Side-chain swaps in an antibody Fv against a PIN family toxin

The target was the PIN family toxin component of a toxin-antitoxin system from a Myxococcales bacterium.

Target sequence (residues unprefixed): MRVVVDTNVVVSALLRPGSVPARALDLLLERGALFLYDTRIVAEYRSVLARPKFRPIDPARRERLLDELLAAPPIAHVPAWPGPLLDPDDRMFVEVALASHADAVITGNLRDYPSDLGFEVLPPATLLARLESSR

Starting Fv (heavy chain H:, light chain L:, each numbered sequentially): VH: EVKLEESGAELVRPGASVTLSCAASGYTFAKHDIHWVKQPPVGGLEWIGTLEPYNGKTAYNQNFKGRATLTADKSSSTAYMELRSLTSEDSAVYYCTRDNKEDRSDLSRNYMAYWGQGTSVTVSS VL: DIQMTQSPSSLSASLGGKVTITCQSSQDIDSYVGWYQHKPGKGPRLLIHYTILLEPDIPSRFSGSGSGRDYSFSISNLEPEDTATYYCLQGKNDVATFGAGTKLELK

Backbone model:
Amino acid sequence: MRVVVDTNVVVSALLRPGSVPARALDLLLERGALFLYDTRIVAEYRSVLARPKFRPIDPARRERLLDELLAAPPIAHVPAWPGPLLDPDDRMFVEVALASHADAVITGNLRDYPSDLGFEVLPPATLLARLESSR
Amino acid sequence: EVKLEESGAELVRPGASVTLSCAASGYTFAKHDIHWVKQPPVGGLEWIGTLEPYNGKTAYNQNFKGRATLTADKSSSTAYMELRSLTSEDSAVYYCTRDNKEDRSDLSRNYMAYWGQGTSVTVSS
Amino acid sequence: DIQMTQSPSSLSASLGGKVTITCQSSQDIDSYVGWYQHKPGKGPRLLIHYTILLEPDIPSRFSGSGSGRDYSFSISNLEPEDTATYYCLQGKNDVATFGAGTKLELK
């Protein structure tokens, strides 16, 4: 499975071990999913996770998860996508998903993402249910 | 500065309807959800519903379905709540609120961080 | 809709002490819990979201914990300004639910 992961899913998974986002990412990793990203997405992950309010996150667990999510090379050529977005910071996730032919973007905020662009937009709970049912 | 300015106090008769307004400023209105919350004179806070101004989508507490209607006017950045078939149990302070969603770190828009001053509604015969 | 059972309904505590308030949801809410402070004559104030995350300018003597259906909120080193009613809120999915509230008074 080829996925782009929104920052809010990474943060939530690291804040609450055993949560639905954490279990969903763990199953994706166990099943050899390909995590798709570019340099903008890496910069956002690092910037957001460095905020003082996320001090409760175990630093060792954070670095292990980031190493796994960022194991593949970043997507180098990401064309601009000009469509309307509620949150402009979601644009890089849409653009990477399009450029890399992702199966899905995993996010807690489905409405922030356009439909009908050739990838699914999945909340962690929906993803987890599908992964658990498909062995 | 995020500001939610609510309409003034209302005195209404049983069986009537009331429409409360909430004028938002200091942020991009479409980017955040508006919630409405009831504070009765006795008892605790009760969530009424949520309006997504971007697309007009609503969700309601089951206790208010069929009696409450949430709308917005994006051009004036104003949210509205119509509450119908009022009884004395509807006498309360009503708040409009805005979510606390940070752009990249939160999964939910149901955390109400910004609150209007409240509108008092009194239902009496 | 998801029900939230908040306990206790009232508390009396001493300055410098610690109190704990609990909320139990009717379903697993996957840590989507917020905690609010409400003082007479003022609007409610969000203190904590996502079970453990303090809002800006909220002191670390406020804390949250829990998982699944069972959540707790604690205030340590109690100060006079902490006299208020406290509410949990579940925020899973499209629907939110407040607990019934806990009135805290300092002796």

All structures and binding outcomes here were computed, and none was measured.

1. The first round made H:E52->Y/H:K101->A. H:E52, in CDR-H2, had packed and formed a salt bridge with R111, while H:K101, in CDR-H3, lay against N109. The variant was predicted to enhance affinity and became the incumbent. The tyrosine packed on L86 and R111 and hydrogen-bonded to D112, and the alanine made no lasting contact. A ring with a polar tip plausibly suited this mixed patch, though the two swaps shared the credit.

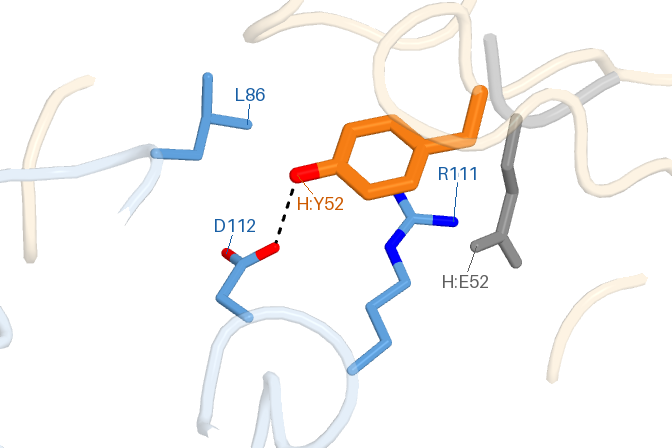
H:E52->Y beside L86, R111 and D112, with the old side chain gray, the new one orange and target residues blue. Here and below, any dashes link polar atoms that lie close in one sampled model; some don't hold up in repeat predictions, and the text doesn't count them.

2. Next came H:A30->I/H:R109->Y. H:A30, in CDR-H1, had grazed L86, and H:R109, in CDR-H3, had paired with D112 near the like charge of R111. Computationally, this binder compared unfavorably with the incumbent. The isoleucine packed on L86, and the tyrosine lay against N109 and R111, hydrogen-bonding to the former. Losing the arginine may have outweighed those additions.

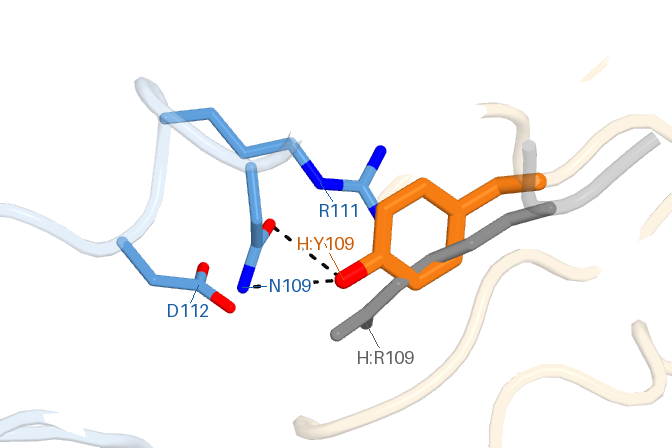
H:R109->Y with N109, R111 and D112.

3. H:Y52->I/L:N93->D replaced the ring touching L86, R111 and D112, along with a CDR-L3 residue that had no steady contact. Predicted binding dropped. The aspartate also stayed clear of the target, while the isoleucine kept only R111, probably lacking the reach and polar tip to do more.

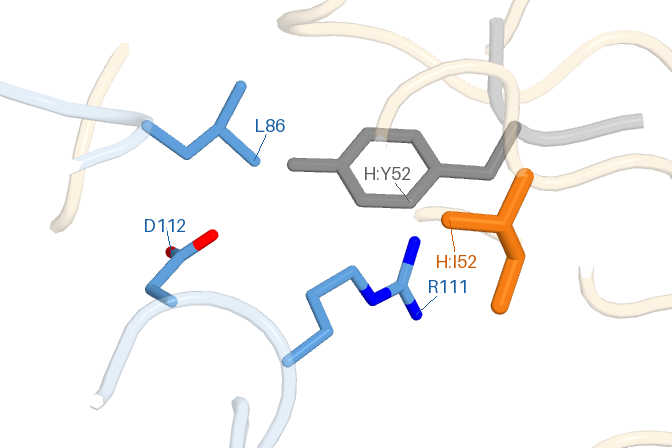
H:Y52->I with L86, R111 and D112.

4. H:Y52->F/L:I52->V removed that tyrosine's hydroxyl and shortened a CDR-L2 residue resting on R16. Honestly, the model made this look like a big step backward. The phenylalanine retained only R111, the valine hardly reached R16, and L:T51 lost R16 too. Weakening two separate patches at once could explain the size of the loss.

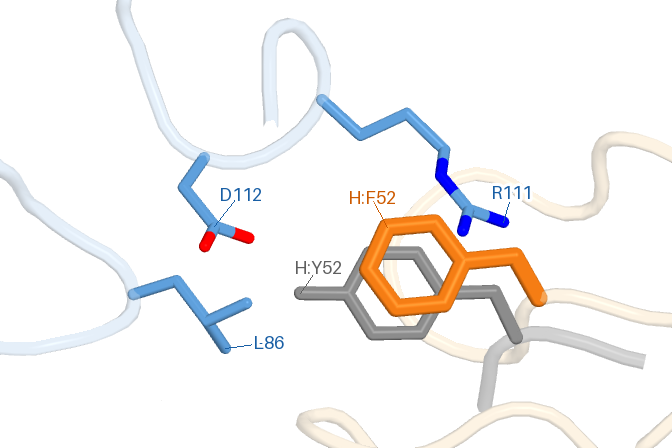
H:Y52->F with L86, R111 and D112.

5. Consider H:D106->E/L:T51->N. H:D106, in CDR-H3, had a backbone hydrogen bond with N109, and L:T51, in CDR-L2, packed on R16. The pair badly hurt predicted binding. The glutamate only brushed N8 and N109, the asparagine only brushed R16, and L:I52 came off R16. Fit seemed to matter here, since neither swap altered charge.

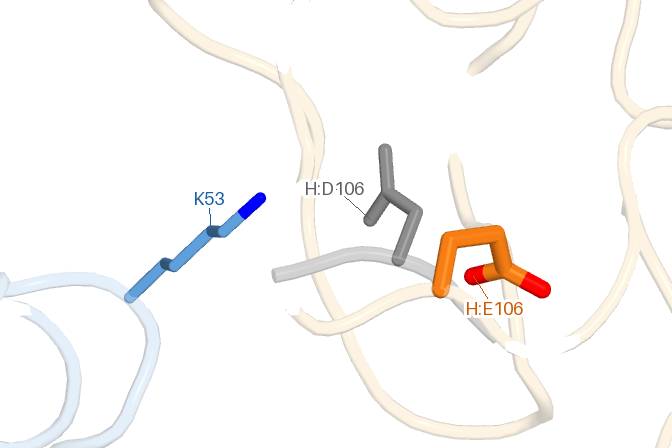
H:D106->E with K53.

6. L:V33->L enlarged a CDR-L1 residue with no steady target contact. It was predicted to lower affinity. The leucine made no contact either, but L:T51 lost its packing on R16, so the extra bulk may have nudged the neighboring loop.

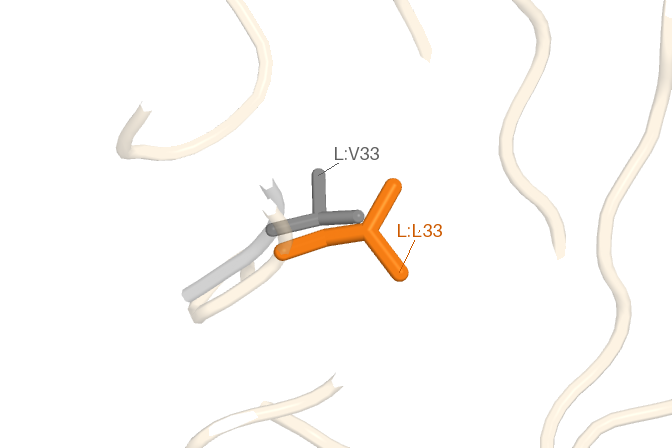
L:V33->L, with no target residue close enough to draw.

7. In H:Y54->D/L:D30->E, the CDR-H2 tyrosine had rested on L86, and the CDR-L1 aspartate had packed on S19 and V20 and hydrogen-bonded to the V20 backbone. The computed binding fell short of the incumbent's. H:D54 still touched L86, L:E30 kept only V20 packing, and H:Y52 lost its bond to D112. A carboxylate was probably a poor partner for leucine, and glutamate perhaps too long for the backbone bond.

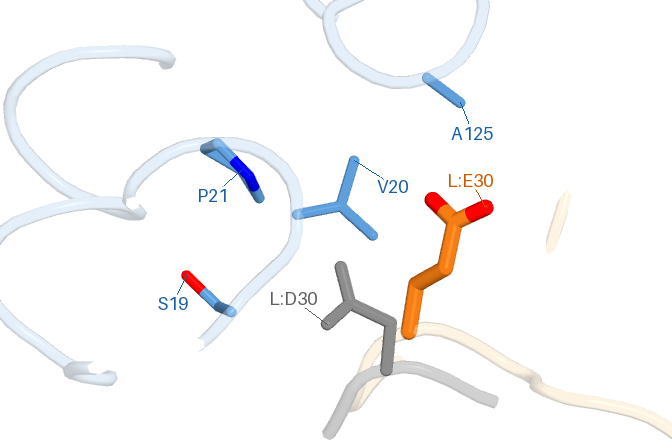
L:D30->E with S19, V20, P21 and A125.

8. H:L107->Q changed a CDR-H3 leucine nestled against N8, V9 and S12. Modelled binding declined. The glutamine barely reached N8 and S12 and left V9. As a lone swap, it suggested that this spot preferred a branched hydrophobe to a polar amide.

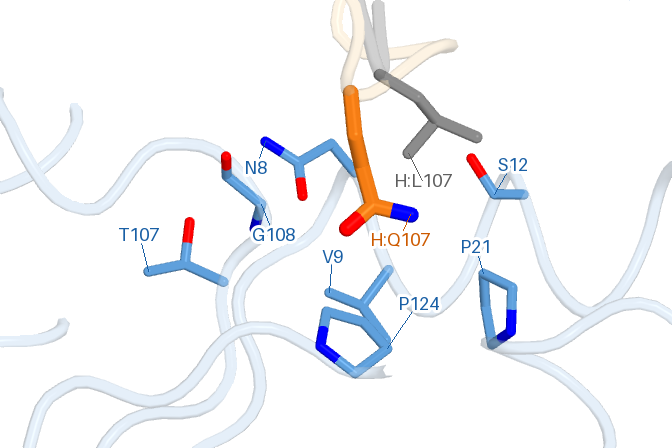
H:L107->Q among N8, V9, S12, P21, T107, G108 and P124.

9. H:Y52->I/H:R109->Y combined two earlier swaps, replacing the tyrosine on L86, R111 and D112 and the arginine paired with D112. The prediction looked like a major setback. H:I52 held only R111, H:Y109 merely skimmed N109 and R111, and H:R104 lost its salt bridge to E44. Removing both partners of D112 may have loosened the surrounding interface.

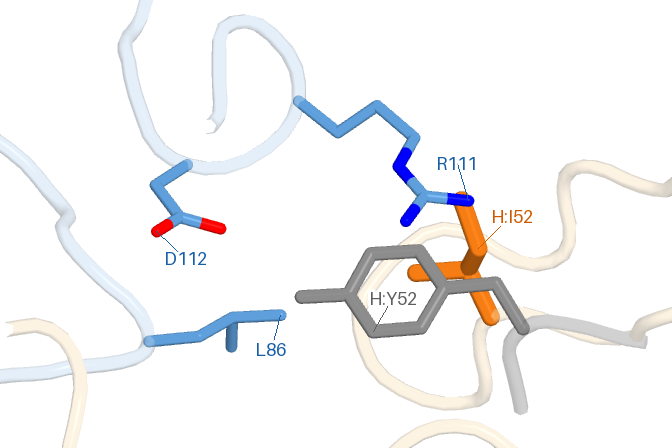
H:Y52->I with L86, R111 and D112.

10. Then there was H:A30->I/L:Y32->K, at the alanine grazing L86 and a CDR-L1 tyrosine with no steady contact. It helped predicted binding and became the incumbent. The isoleucine packed on L86, a natural hydrophobic match, while the lysine made no lasting contact. This cast suspicion on H:R109->Y in round 2, although an indirect benefit from the lysine could not be excluded.

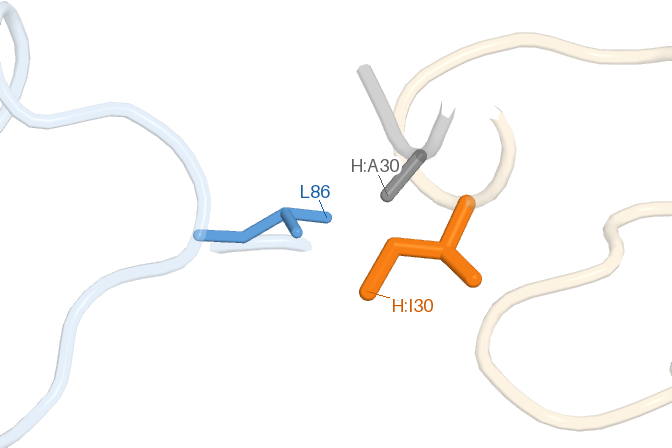
H:A30->I with L86.

11. H:H32->N altered a CDR-H1 residue that had no regular contact with the target. The variant was scored as lowering predicted affinity. The asparagine made none either, but H:L107 slipped off N8 and H:R104 gained a backbone hydrogen bond with N109. The histidine may have helped position CDR-H3.

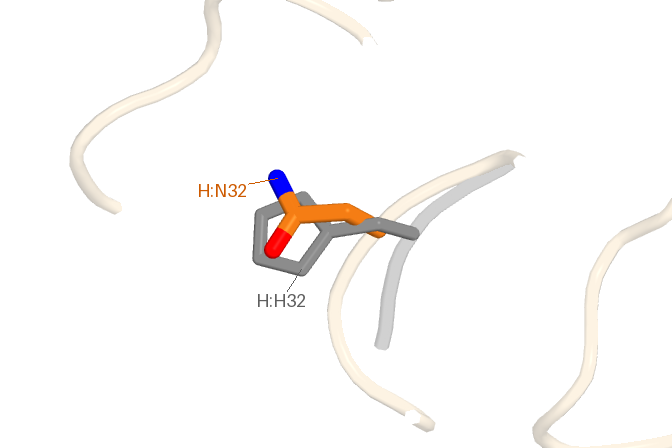
H:H32->N, with no target residue within drawing range.

12. H:Y52->H/L:I52->G replaced the tyrosine, by then touching R111 and D112, and the isoleucine on R16. In the calculation, this binder fared far worse than the incumbent. The histidine kept R111 but missed D112, and the glycine offered R16 nothing. As in round 4, the same two patches likely suffered together.

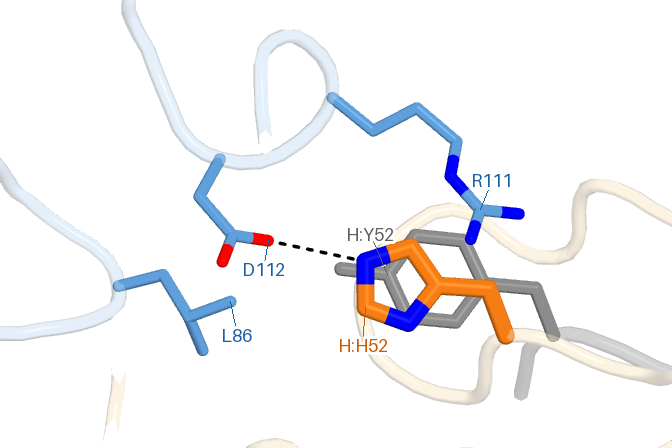
H:Y52->H with L86, R111 and D112.

13. H:Y52->W/L:T51->W enlarged both the tyrosine on R111 and D112 and the threonine on R16. Expected binding fell sharply. H:W52 packed on L86 and R111 without bonding to D112. L:W51 packed on L15 and R16, but L:D30 lost its whole hold on S19 and V20. The added bulk apparently displaced more useful contacts than it supplied.

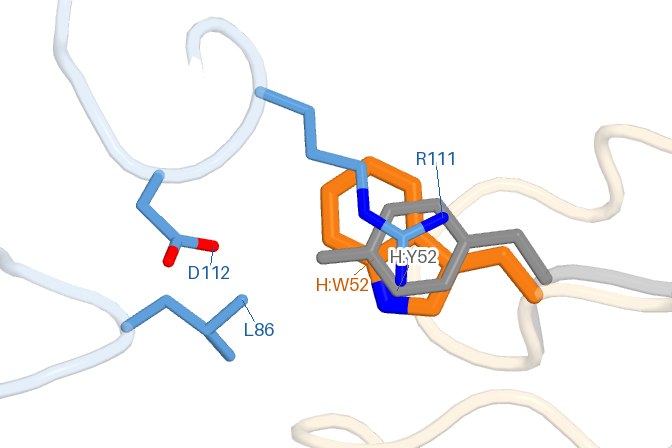
H:Y52->W with L86, R111 and D112.

14. The following round made H:R109->I/L:Y50->F. The arginine had engaged N109, R111 and D112, and the CDR-L2 tyrosine had packed on S12, L15 and R16 while hydrogen-bonding to the S12 backbone. Frankly, the modelled mutant looked much worse. The isoleucine scarcely touched the target, and the phenylalanine kept the packing without the bond. The Fv shifted, and H:R104 lost its salt bridges to D6 and E44, suggesting that one or both old residues had helped to hold the pose.

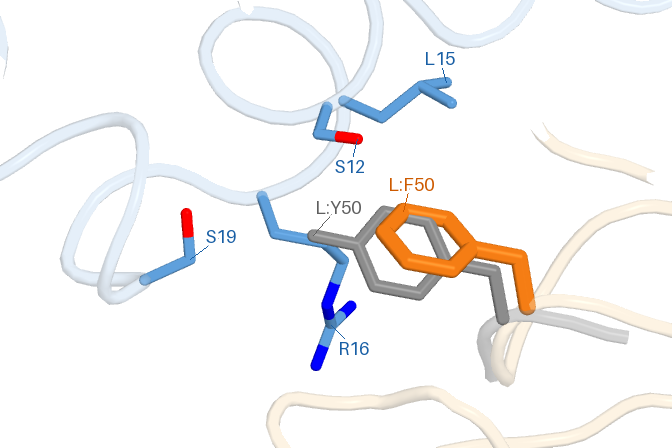
L:Y50->F with S12, L15, R16 and S19.

15. Take H:K31->L, at a CDR-H1 lysine lying against L86. This swap alone severely hurt predicted binding. The leucine still packed on L86, so the contacts did not explain the loss. Charge might have, since the lysine had reached nearby D87 in the variants of rounds 12 and 13.

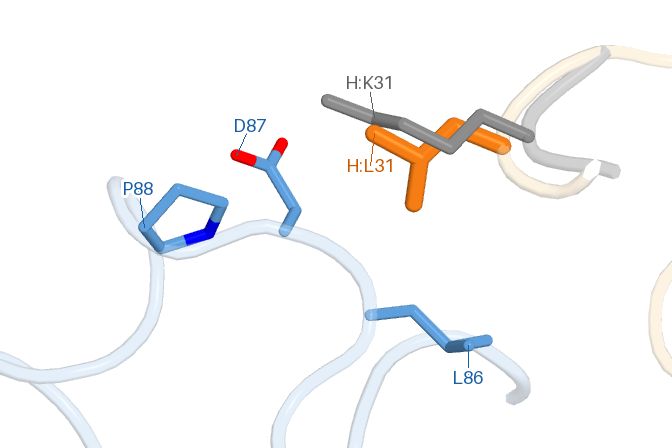
H:K31->L with L86, D87 and P88.

16. H:A113->G removed a methyl group from a CDR-H3 position with no steady target contact. It was predicted to raise affinity and became the incumbent. The glycine stayed off the target, but H:D106 and the framework residue L:H49 gained hydrogen bonds with K53, and H:L107 reached V11. H:R109 gave up its salt bridge to D112. Greater backbone freedom probably let the loop settle differently.

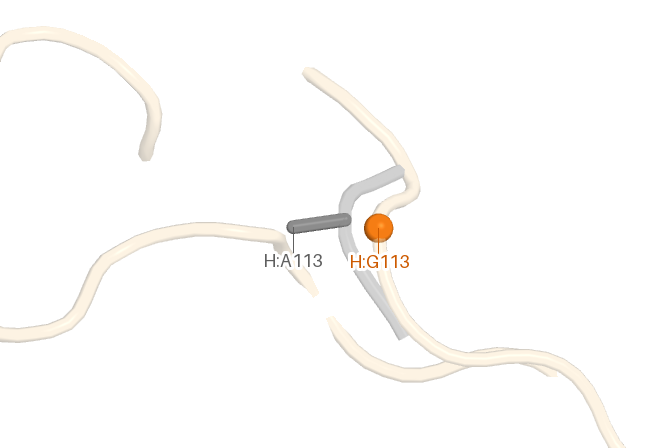
H:A113->G, with no target residue near enough to show.

17. In H:R109->T/L:S31->N, the arginine had hydrogen-bonded to N109 and the G108 backbone and packed on R111, while the CDR-L1 serine had packed and hydrogen-bonded with R16. The computed comparison went against this variant. The asparagine preserved both R16 interactions, but the threonine lost contact, and the two new bonds to K53 disappeared. The shorter side chain at H:109 was the likelier cause.

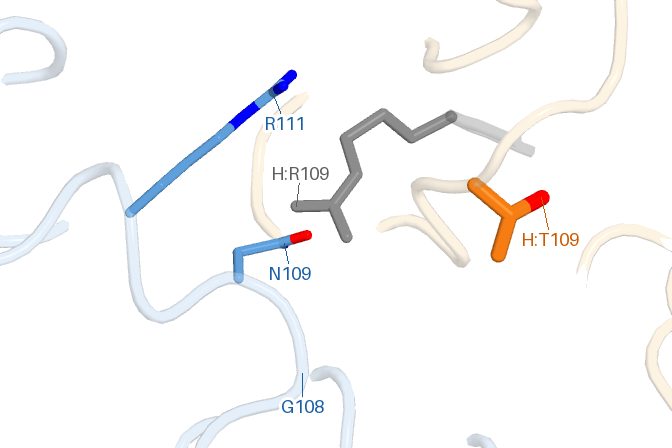
H:R109->T with G108, N109 and R111.

The best design was the round 16 incumbent, carrying H:A30->I/H:E52->Y/H:K101->A/H:A113->G/L:Y32->K. It was predicted to bind far better than the start, with a confidently modelled interface.

Final Fv: VH: EVKLEESGAELVRPGASVTLSCAASGYTFIKHDIHWVKQPPVGGLEWIGTLYPYNGKTAYNQNFKGRATLTADKSSSTAYMELRSLTSEDSAVYYCTRDNAEDRSDLSRNYMGYWGQGTSVTVSS VL: DIQMTQSPSSLSASLGGKVTITCQSSQDIDSKVGWYQHKPGKGPRLLIHYTILLEPDIPSRFSGSGSGRDYSFSISNLEPEDTATYYCLQGKNDVATFGAGTKLELK

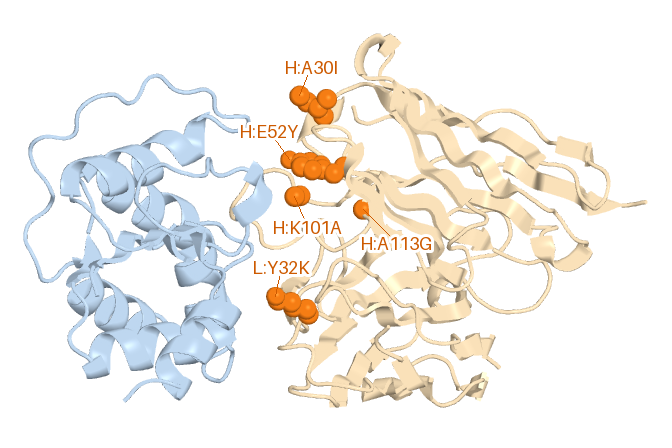
The final complex, with the target pale blue, the binder pale orange and side chains that differ from the start as orange spheres.

The predictions favored a binder with an arginine at H:104, never swapped, bridging the acidic D6, E44 and D90, and a leucine at H:107 against N8, V11 and S12. Around L86, they favored isoleucine at H:30, lysine at H:31 and tyrosine at H:54. The stretch from G108 to D112 was best served by the H:D33 salt bridge to R111, a tyrosine at H:52 bonding to D112 and a long arginine at H:109, although every alternative at the last two positions came with a second swap.

On the light chain, the models favored close packing around R16 by L:Y50, L:T51 and L:I52, with the L:Y50 hydroxyl and the short L:D30 side chain bonding to target backbone. Glycine at H:113 appeared to help the binder engage K53. The changes to avoid, by these predictions, were removing those polar groups, shrinking or crowding the residues around R16, putting a polar amide at H:107, and assuming that residues off the interface, such as H:H32 and L:V33, were free to vary.